# Side-chain changes in a nanobody against a DUF2093 protein

The target is a DUF2093 domain-containing protein from Alphaproteobacteria.

Target sequence: MDNMSKPAIVEYGPGQFKIVSQGSYVLCAVTGQRIALERLKYWSVEHQEAYATLDAVHQRHDKPLNSGD

Starting nanobody, numbered sequentially along the chain: QVQLVESGGGLVQAGDSLRLACAASGITSRITLMGWFRQAPGKEREYIARILSSSGRTYYADSVKGRYTISRDNAKNTAYLQMNSLKPEDTANYYCAASTKKIYIAGKDPYDYWGQGTQVTVSS

Folding the sequences together gives this model.
């Protein structure tokens, strides 16, 4: 039986993440849903947060990019 | 369109130092990550170092740790690679890469733009 009852602490990097404290899931920053580490697909390095779905990513980052930003 | 131009390559002797520069132009979105890679003849491209624009945090491949330093000049949108104690096995074409990504996706290449490379040759 895995550690699904215990959250991980994760450091998010470009292209990969590093487990800092052992656990089996993180929480989606938008929905609060548990994301098993083997299914962790979307994250922000700048905000150090994970997202359960692409819809959650869009809710968090829906402002379009501008050349002046 | 972001364009990356590397410079500073050349022929040096073992033990020498070189400083490479990667200048970014045509910037339409904030650059969030810059990195250096190299490719020797007949080998796969090898990651060397990268730097985050927001925090300035640096990352290094084990093959160059302690000998190379990546840095960035935010005002010039330029990343630098200081290479010390060069060895013949450091001979390669050195490429700069950059990202404008706000989020990362597992299994996707984090880099959006690549330079043309600058040759570094280290003689024994």

All structures here are computed, and every verdict on binding is a prediction drawn from them, not a measurement.

## Trial 1: Thr32→Ser

For this binder, Thr32→Ser in CDR1 is predicted to hinder binding severely. Thr32 has no steady contact with the target, yet with serine the complex can no longer be modelled with confidence. The contacts do not explain this, though threonine's methyl group may help shape the loop. The starting design remains the incumbent.

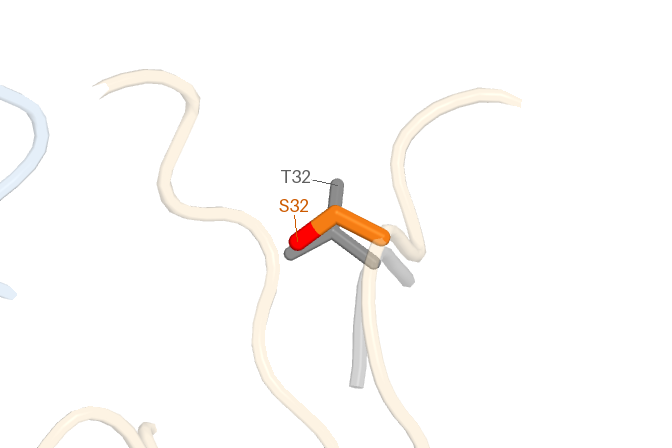
Thr32→Ser, with the old side chain gray and the new one orange; target residues, blue in close-ups, are too distant to appear. In every panel, a dashed line is a polar contact in that particular model; the discussion ignores those that don't recur across predictions.

## Trial 2: Tyr104→Arg and Ile105→Trp

Under Tyr104→Arg and Ile105→Trp, both in CDR3, predicted affinity goes down sharply. Tyr104 lies against the target's Pro14, Trp43 and Val45 and forms a backbone-to-backbone hydrogen bond with Trp43, while Ile105 rests on the target's Lys41 and Tyr42.

The variant finds no reliable binding position. A charge on a largely nonpolar patch could be responsible, as could the bulk of tryptophan. Neither change is kept.

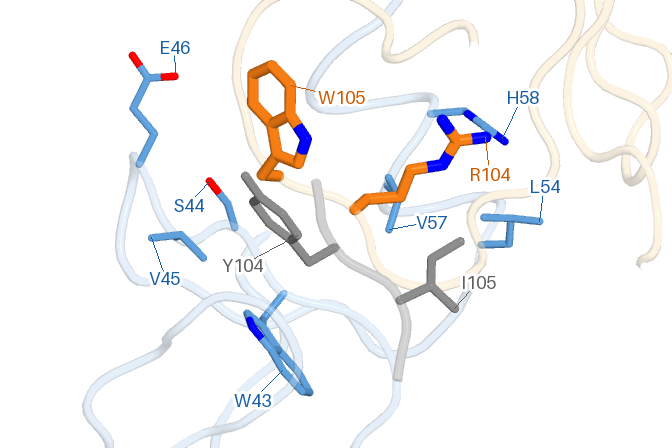
Tyr104→Arg and Ile105→Trp, with target residues including Trp43, Ser44, Val45 and Glu46.

## Trial 3: Ile105→Val

If the binder takes on Ile105→Val, its engagement with the target will likely be enhanced. Valine touches the same target residues, Lys41 and Tyr42, and the binder's Ser54 in CDR2 gains contact with the target's Glu46. Valine keeps isoleucine's branch at the beta carbon but is one carbon smaller, which may let the loop settle more comfortably. This design becomes the incumbent.

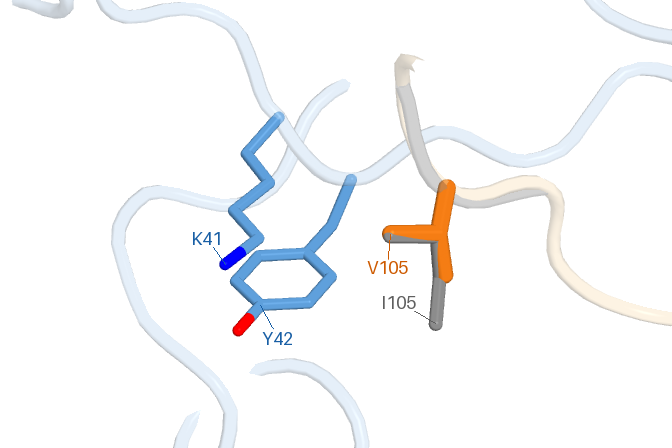
Ile105→Val beside the target's Lys41 and Tyr42.

## Trial 4: Ala106→Gly

For this binder, Ala106→Gly in CDR3 is expected to hinder binding greatly. Ala106 nestles against the target's Lys41 and Trp43, and its backbone hydrogen-bonds to that of Lys41. With glycine, the placement of the binder becomes uncertain. Glycine could form the same bond, so the likelier causes are the missing methyl group and a floppier backbone. Alanine stays.

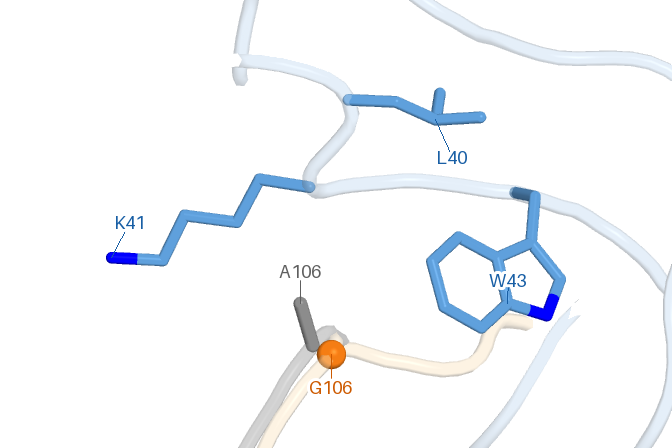
Ala106→Gly with the target's Leu40, Lys41 and Trp43.

## Trial 5: Val105→Tyr and Pro110→Met

Under Val105→Tyr and Pro110→Met, computed affinity drops steeply. In the incumbent, Val105 meets the target's Lys41 and Tyr42, and Pro110, further along CDR3, covers the target's Pro14 and Gly15. The variant yields no trustworthy model of the complex. Tyrosine may crowd its site, or the loop may need proline's rigidity; the trial cannot tell these apart. Both changes are dropped.

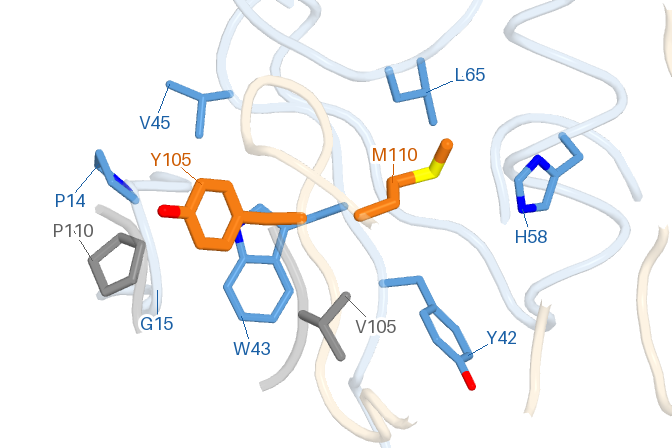
Val105→Tyr and Pro110→Met, with target residues including Pro14, Gly15, Tyr42 and Trp43.

## Trial 6: Ile103→Val and Lys108→Gln

With Ile103→Val and Lys108→Gln in CDR3, engagement with the target will likely be enhanced. Ile103 touches Val57 and His61 on a target helix, and valine keeps these while adding Tyr51 on a target strand. Neither lysine nor glutamine at binder position 108 makes steady contact. In CDR2, the binder's Arg50 gains a hydrogen bond to the target's Gln16.

The smaller valine may seat better, but removing lysine's charge could also matter, so the credit belongs to the pair. Both enter the incumbent.

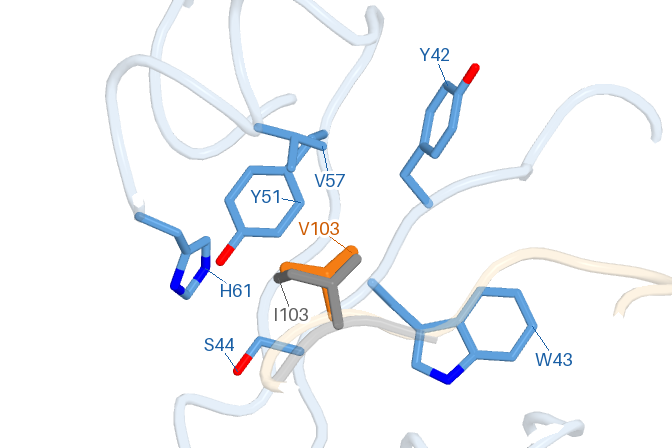
Ile103→Val among target residues including Tyr51, Val57 and His61.

## Trial 7: Val103→Leu

For this binder, Val103→Leu is predicted to hinder binding badly. Valine fits against the target's Tyr51, Val57 and His61, whereas leucine leaves the binder without a dependable position. Isoleucine, which is the same size as leucine, was accommodated earlier, so shape is the probable issue. Valine and isoleucine branch next to the backbone, and leucine branches one carbon further out. Val103 is retained.

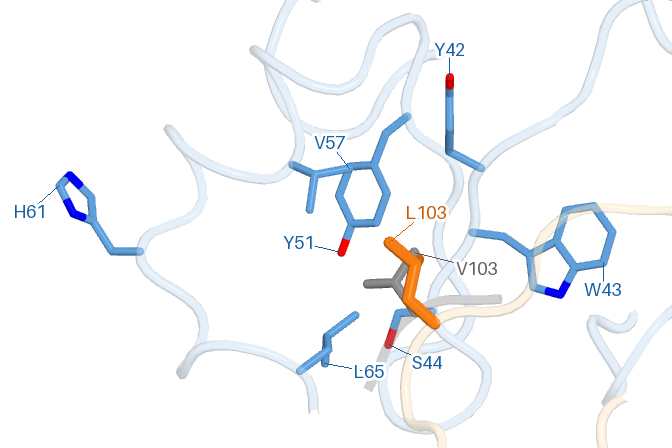
Val103→Leu with the target's Tyr51, Val57, His61 and nearby residues.

## Trial 8: Lys102→Tyr and Val105→Leu

Under Lys102→Tyr and Val105→Leu in CDR3, modelled affinity goes far down. Lys102 only grazes the target's Trp43, Ser44 and His61. Tyrosine instead lies against the target's His61, Lys63 and Asn66, with hydrogen bonds to Asn66 and to the backbone of Lys63 and Pro64. The binder's Lys101 and Val103 also reach this C-terminal stretch.

Meanwhile, Leu105 keeps the target's Tyr42 but trades Lys41 for Leu65, and the binder's Ala106 stops packing against Lys41. The loop seems to be drawn away from a better seat, so new contacts need not mean a better interface. The incumbent stands.

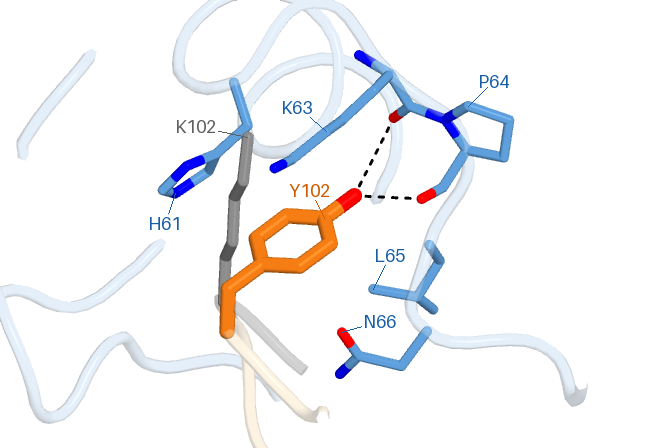
Lys102→Tyr with the target's His61, Lys63, Pro64, Leu65 and Asn66.

## Trial 9: Tyr59→Leu

If the binder takes on Tyr59→Leu in CDR2, its engagement is expected to improve. Tyr59 leans on the target's Pro14, while leucine makes no steady contact. The binder's Arg50 also loses its packing on Pro14 and its hydrogen bonds to the Pro14 backbone and the target's Gln16, while the binder's Ser54 gains one to the target's Glu46.

These contacts do not readily account for the gain. Possibly removing the large ring lets the rest of the binder sit better. Leu59 joins the incumbent.

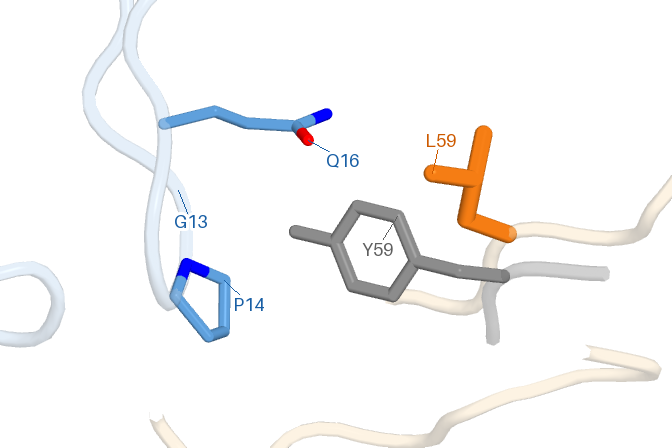
Tyr59→Leu near the target's Gly13, Pro14 and Gln16.

## Trial 10: Leu33→Met and Ser54→Thr

For this binder, Leu33→Met in CDR1 with Ser54→Thr in CDR2 is predicted to hinder binding heavily. Methionine still touches the target's Pro14, as leucine does, but threonine only brushes the target's Glu46, to which serine hydrogen-bonds. The binder shifts on the target, and its Leu52 loses contact with Pro14. Either new shape may disturb the close fit here, and neither is adopted.

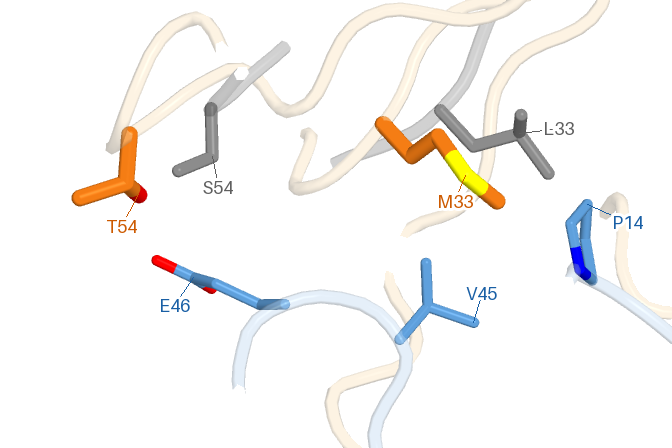
Leu33→Met and Ser54→Thr with the target's Pro14, Val45 and Glu46.

## Trial 11: Leu59→Thr

Under Leu59→Thr, predicted affinity holds steady. Neither side chain has a lasting contact with the target. The binder's Arg50 returns to the target's Pro14, and the hydrogen bond from the binder's Ser54 to the target's Glu46 disappears. Since threonine does about as well as leucine, the earlier gain probably came from removing tyrosine. The incumbent keeps Leu59.

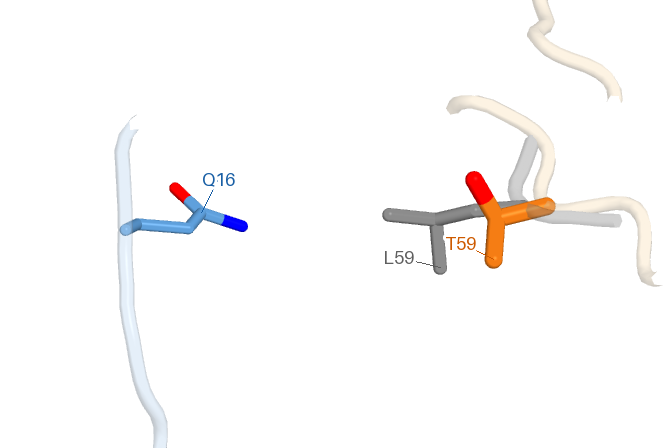
Leu59→Thr near the target's Gln16.

## Trial 12: Arg57→Val

If the binder takes on Arg57→Val in CDR2, its engagement will likely be preserved. Arginine forms a salt bridge with the target's Glu11, and valine puts no steady contact in its place. Salt bridges exposed to water often contribute little, which may be the case here. With no gain, Arg57 stays.

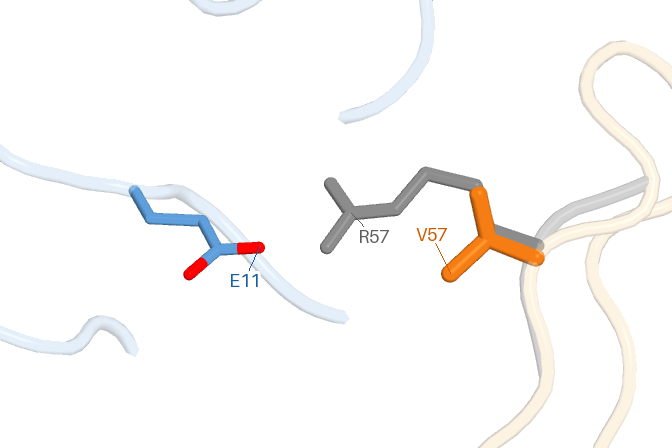
Arg57→Val near the target's Glu11.

## Trial 13: Tyr113→Trp

For this binder, Tyr113→Trp in CDR3 is predicted to be binding-neutral. Neither ring makes steady contact with the target. The binder's Ser54 again loses its hydrogen bond to the target's Glu46 without evident cost, suggesting that this bond is dispensable. The incumbent is unchanged.

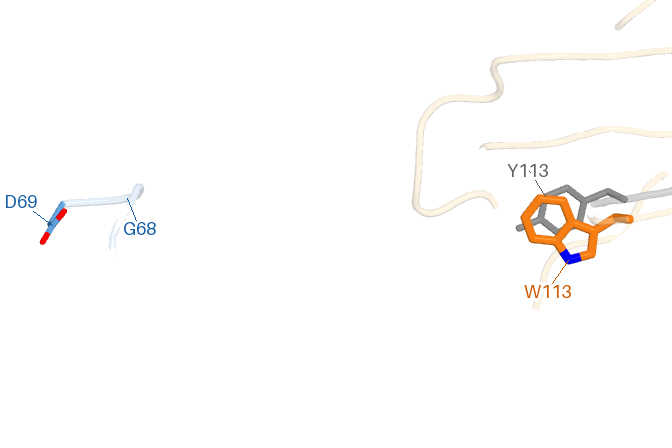
Tyr113→Trp with the target's Gly68 and Asp69.

## Trial 14: Lys102→Gln

Under Lys102→Gln, expected affinity stays about level. Like lysine, glutamine only skims the target's Trp43, Ser44 and His61, and it adds a faint touch on Val45. A flexible polar side chain seems sufficient here, with or without a positive charge. Lys102 remains.

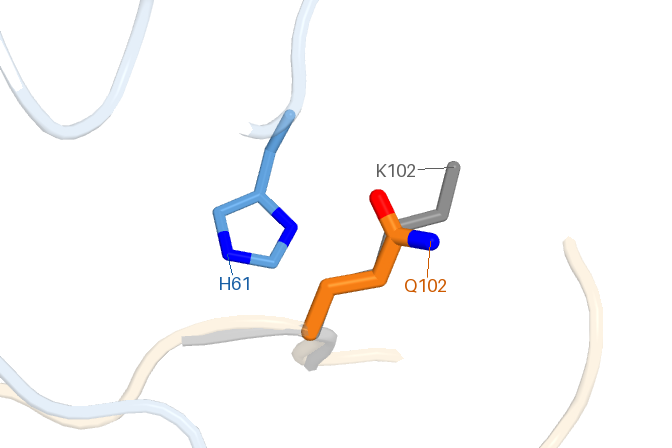
Lys102→Gln beside the target's His61.

## Trial 15: Ser54→Arg and Val105→Ile

With Ser54→Arg and Val105→Ile, engagement with the target will likely be preserved. Arginine replaces serine's hydrogen bond to the target's Glu46 with a salt bridge, and isoleucine meets the target's Lys41 and Tyr42 as valine does. Because valine was favored in trial 3, the salt bridge may be offsetting a cost from isoleucine, though both changes could be neutral in this background. Neither is carried forward.

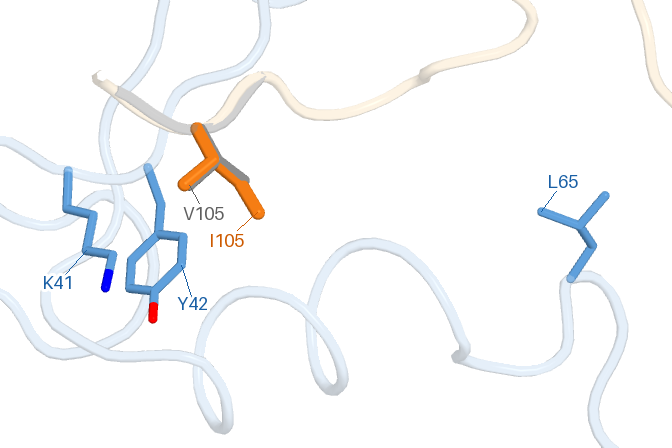
Val105→Ile with the target's Lys41, Tyr42 and Leu65.

## Trial 16: Val103→Gln

For this binder, Val103→Gln is predicted to hinder binding strongly. Valine's fit against the target's Tyr51, Val57 and His61 gives way to a complex that cannot be reliably placed. Glutamine brings a polar amide to a largely nonpolar site and, like leucine, lacks the beta branch. The incumbent keeps valine.

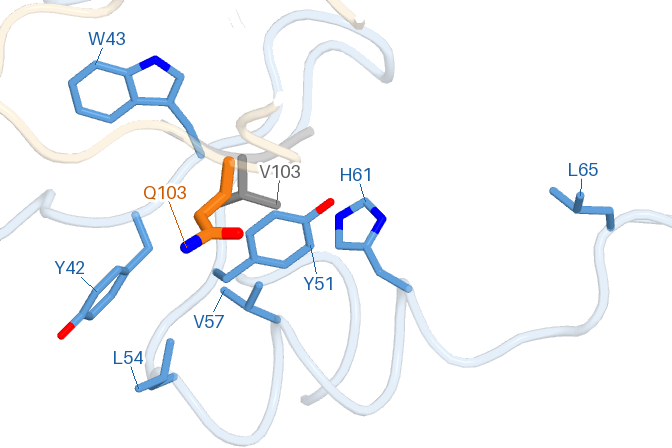
Val103→Gln among target residues including Tyr51, Val57 and His61.

## The best design

The best design is the incumbent from trial 9, carrying Tyr59→Leu, Ile103→Val, Ile105→Val and Lys108→Gln. It is predicted to bind far better than the start, and its interface is modelled with confidence.

Final sequence: QVQLVESGGGLVQAGDSLRLACAASGITSRITLMGWFRQAPGKEREYIARILSSSGRTLYADSVKGRYTISRDNAKNTAYLQMNSLKPEDTANYYCAASTKKVYVAGQDPYDYWGQGTQVTVSS

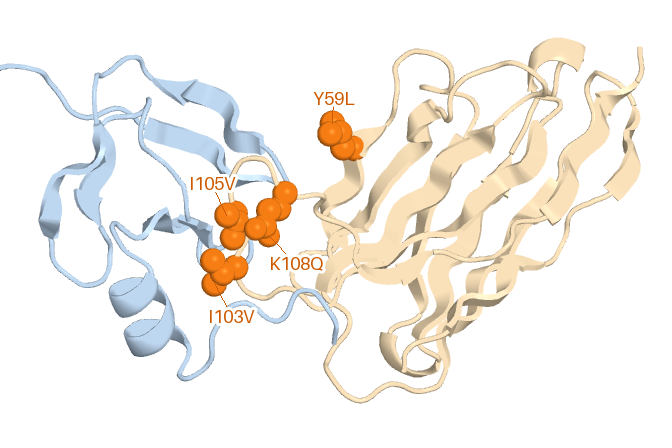
The final complex, with the target pale blue, the binder pale orange and the side chains that differ from the start as orange spheres.

## What this target wants

The predictions favor a compact, nonpolar run at binder positions 103 to 106, with backbone hydrogen bonds to the target's Lys41 and Trp43. Position 103 suits a beta-branched side chain, valine in the best design, against the target's Tyr51, Val57 and His61. Tyr104 spans the target's Pro14, Trp43 and Val45. Position 105 suits valine or isoleucine, with some preference for valine, and position 106 suits alanine.

Around this core, the binder's Leu33, Leu52 and Pro110 enclose the target's Pro14, though none was changed alone. The binder's Arg30, never varied, and Ser54 give the target's Glu46 polar partners. Position 59 does better with leucine or threonine than with tyrosine, and positions 57, 102 and 113 each tolerate a substitution.

The predictions argue against leucine or glutamine at binder position 103, glycine at 106 and serine at 32. Leucine and aromatic rings at 105 are suspect, although they were tried only alongside other changes. Overall, the models reward a close fit of CDR3 more than added contacts with the target's C-terminal stretch.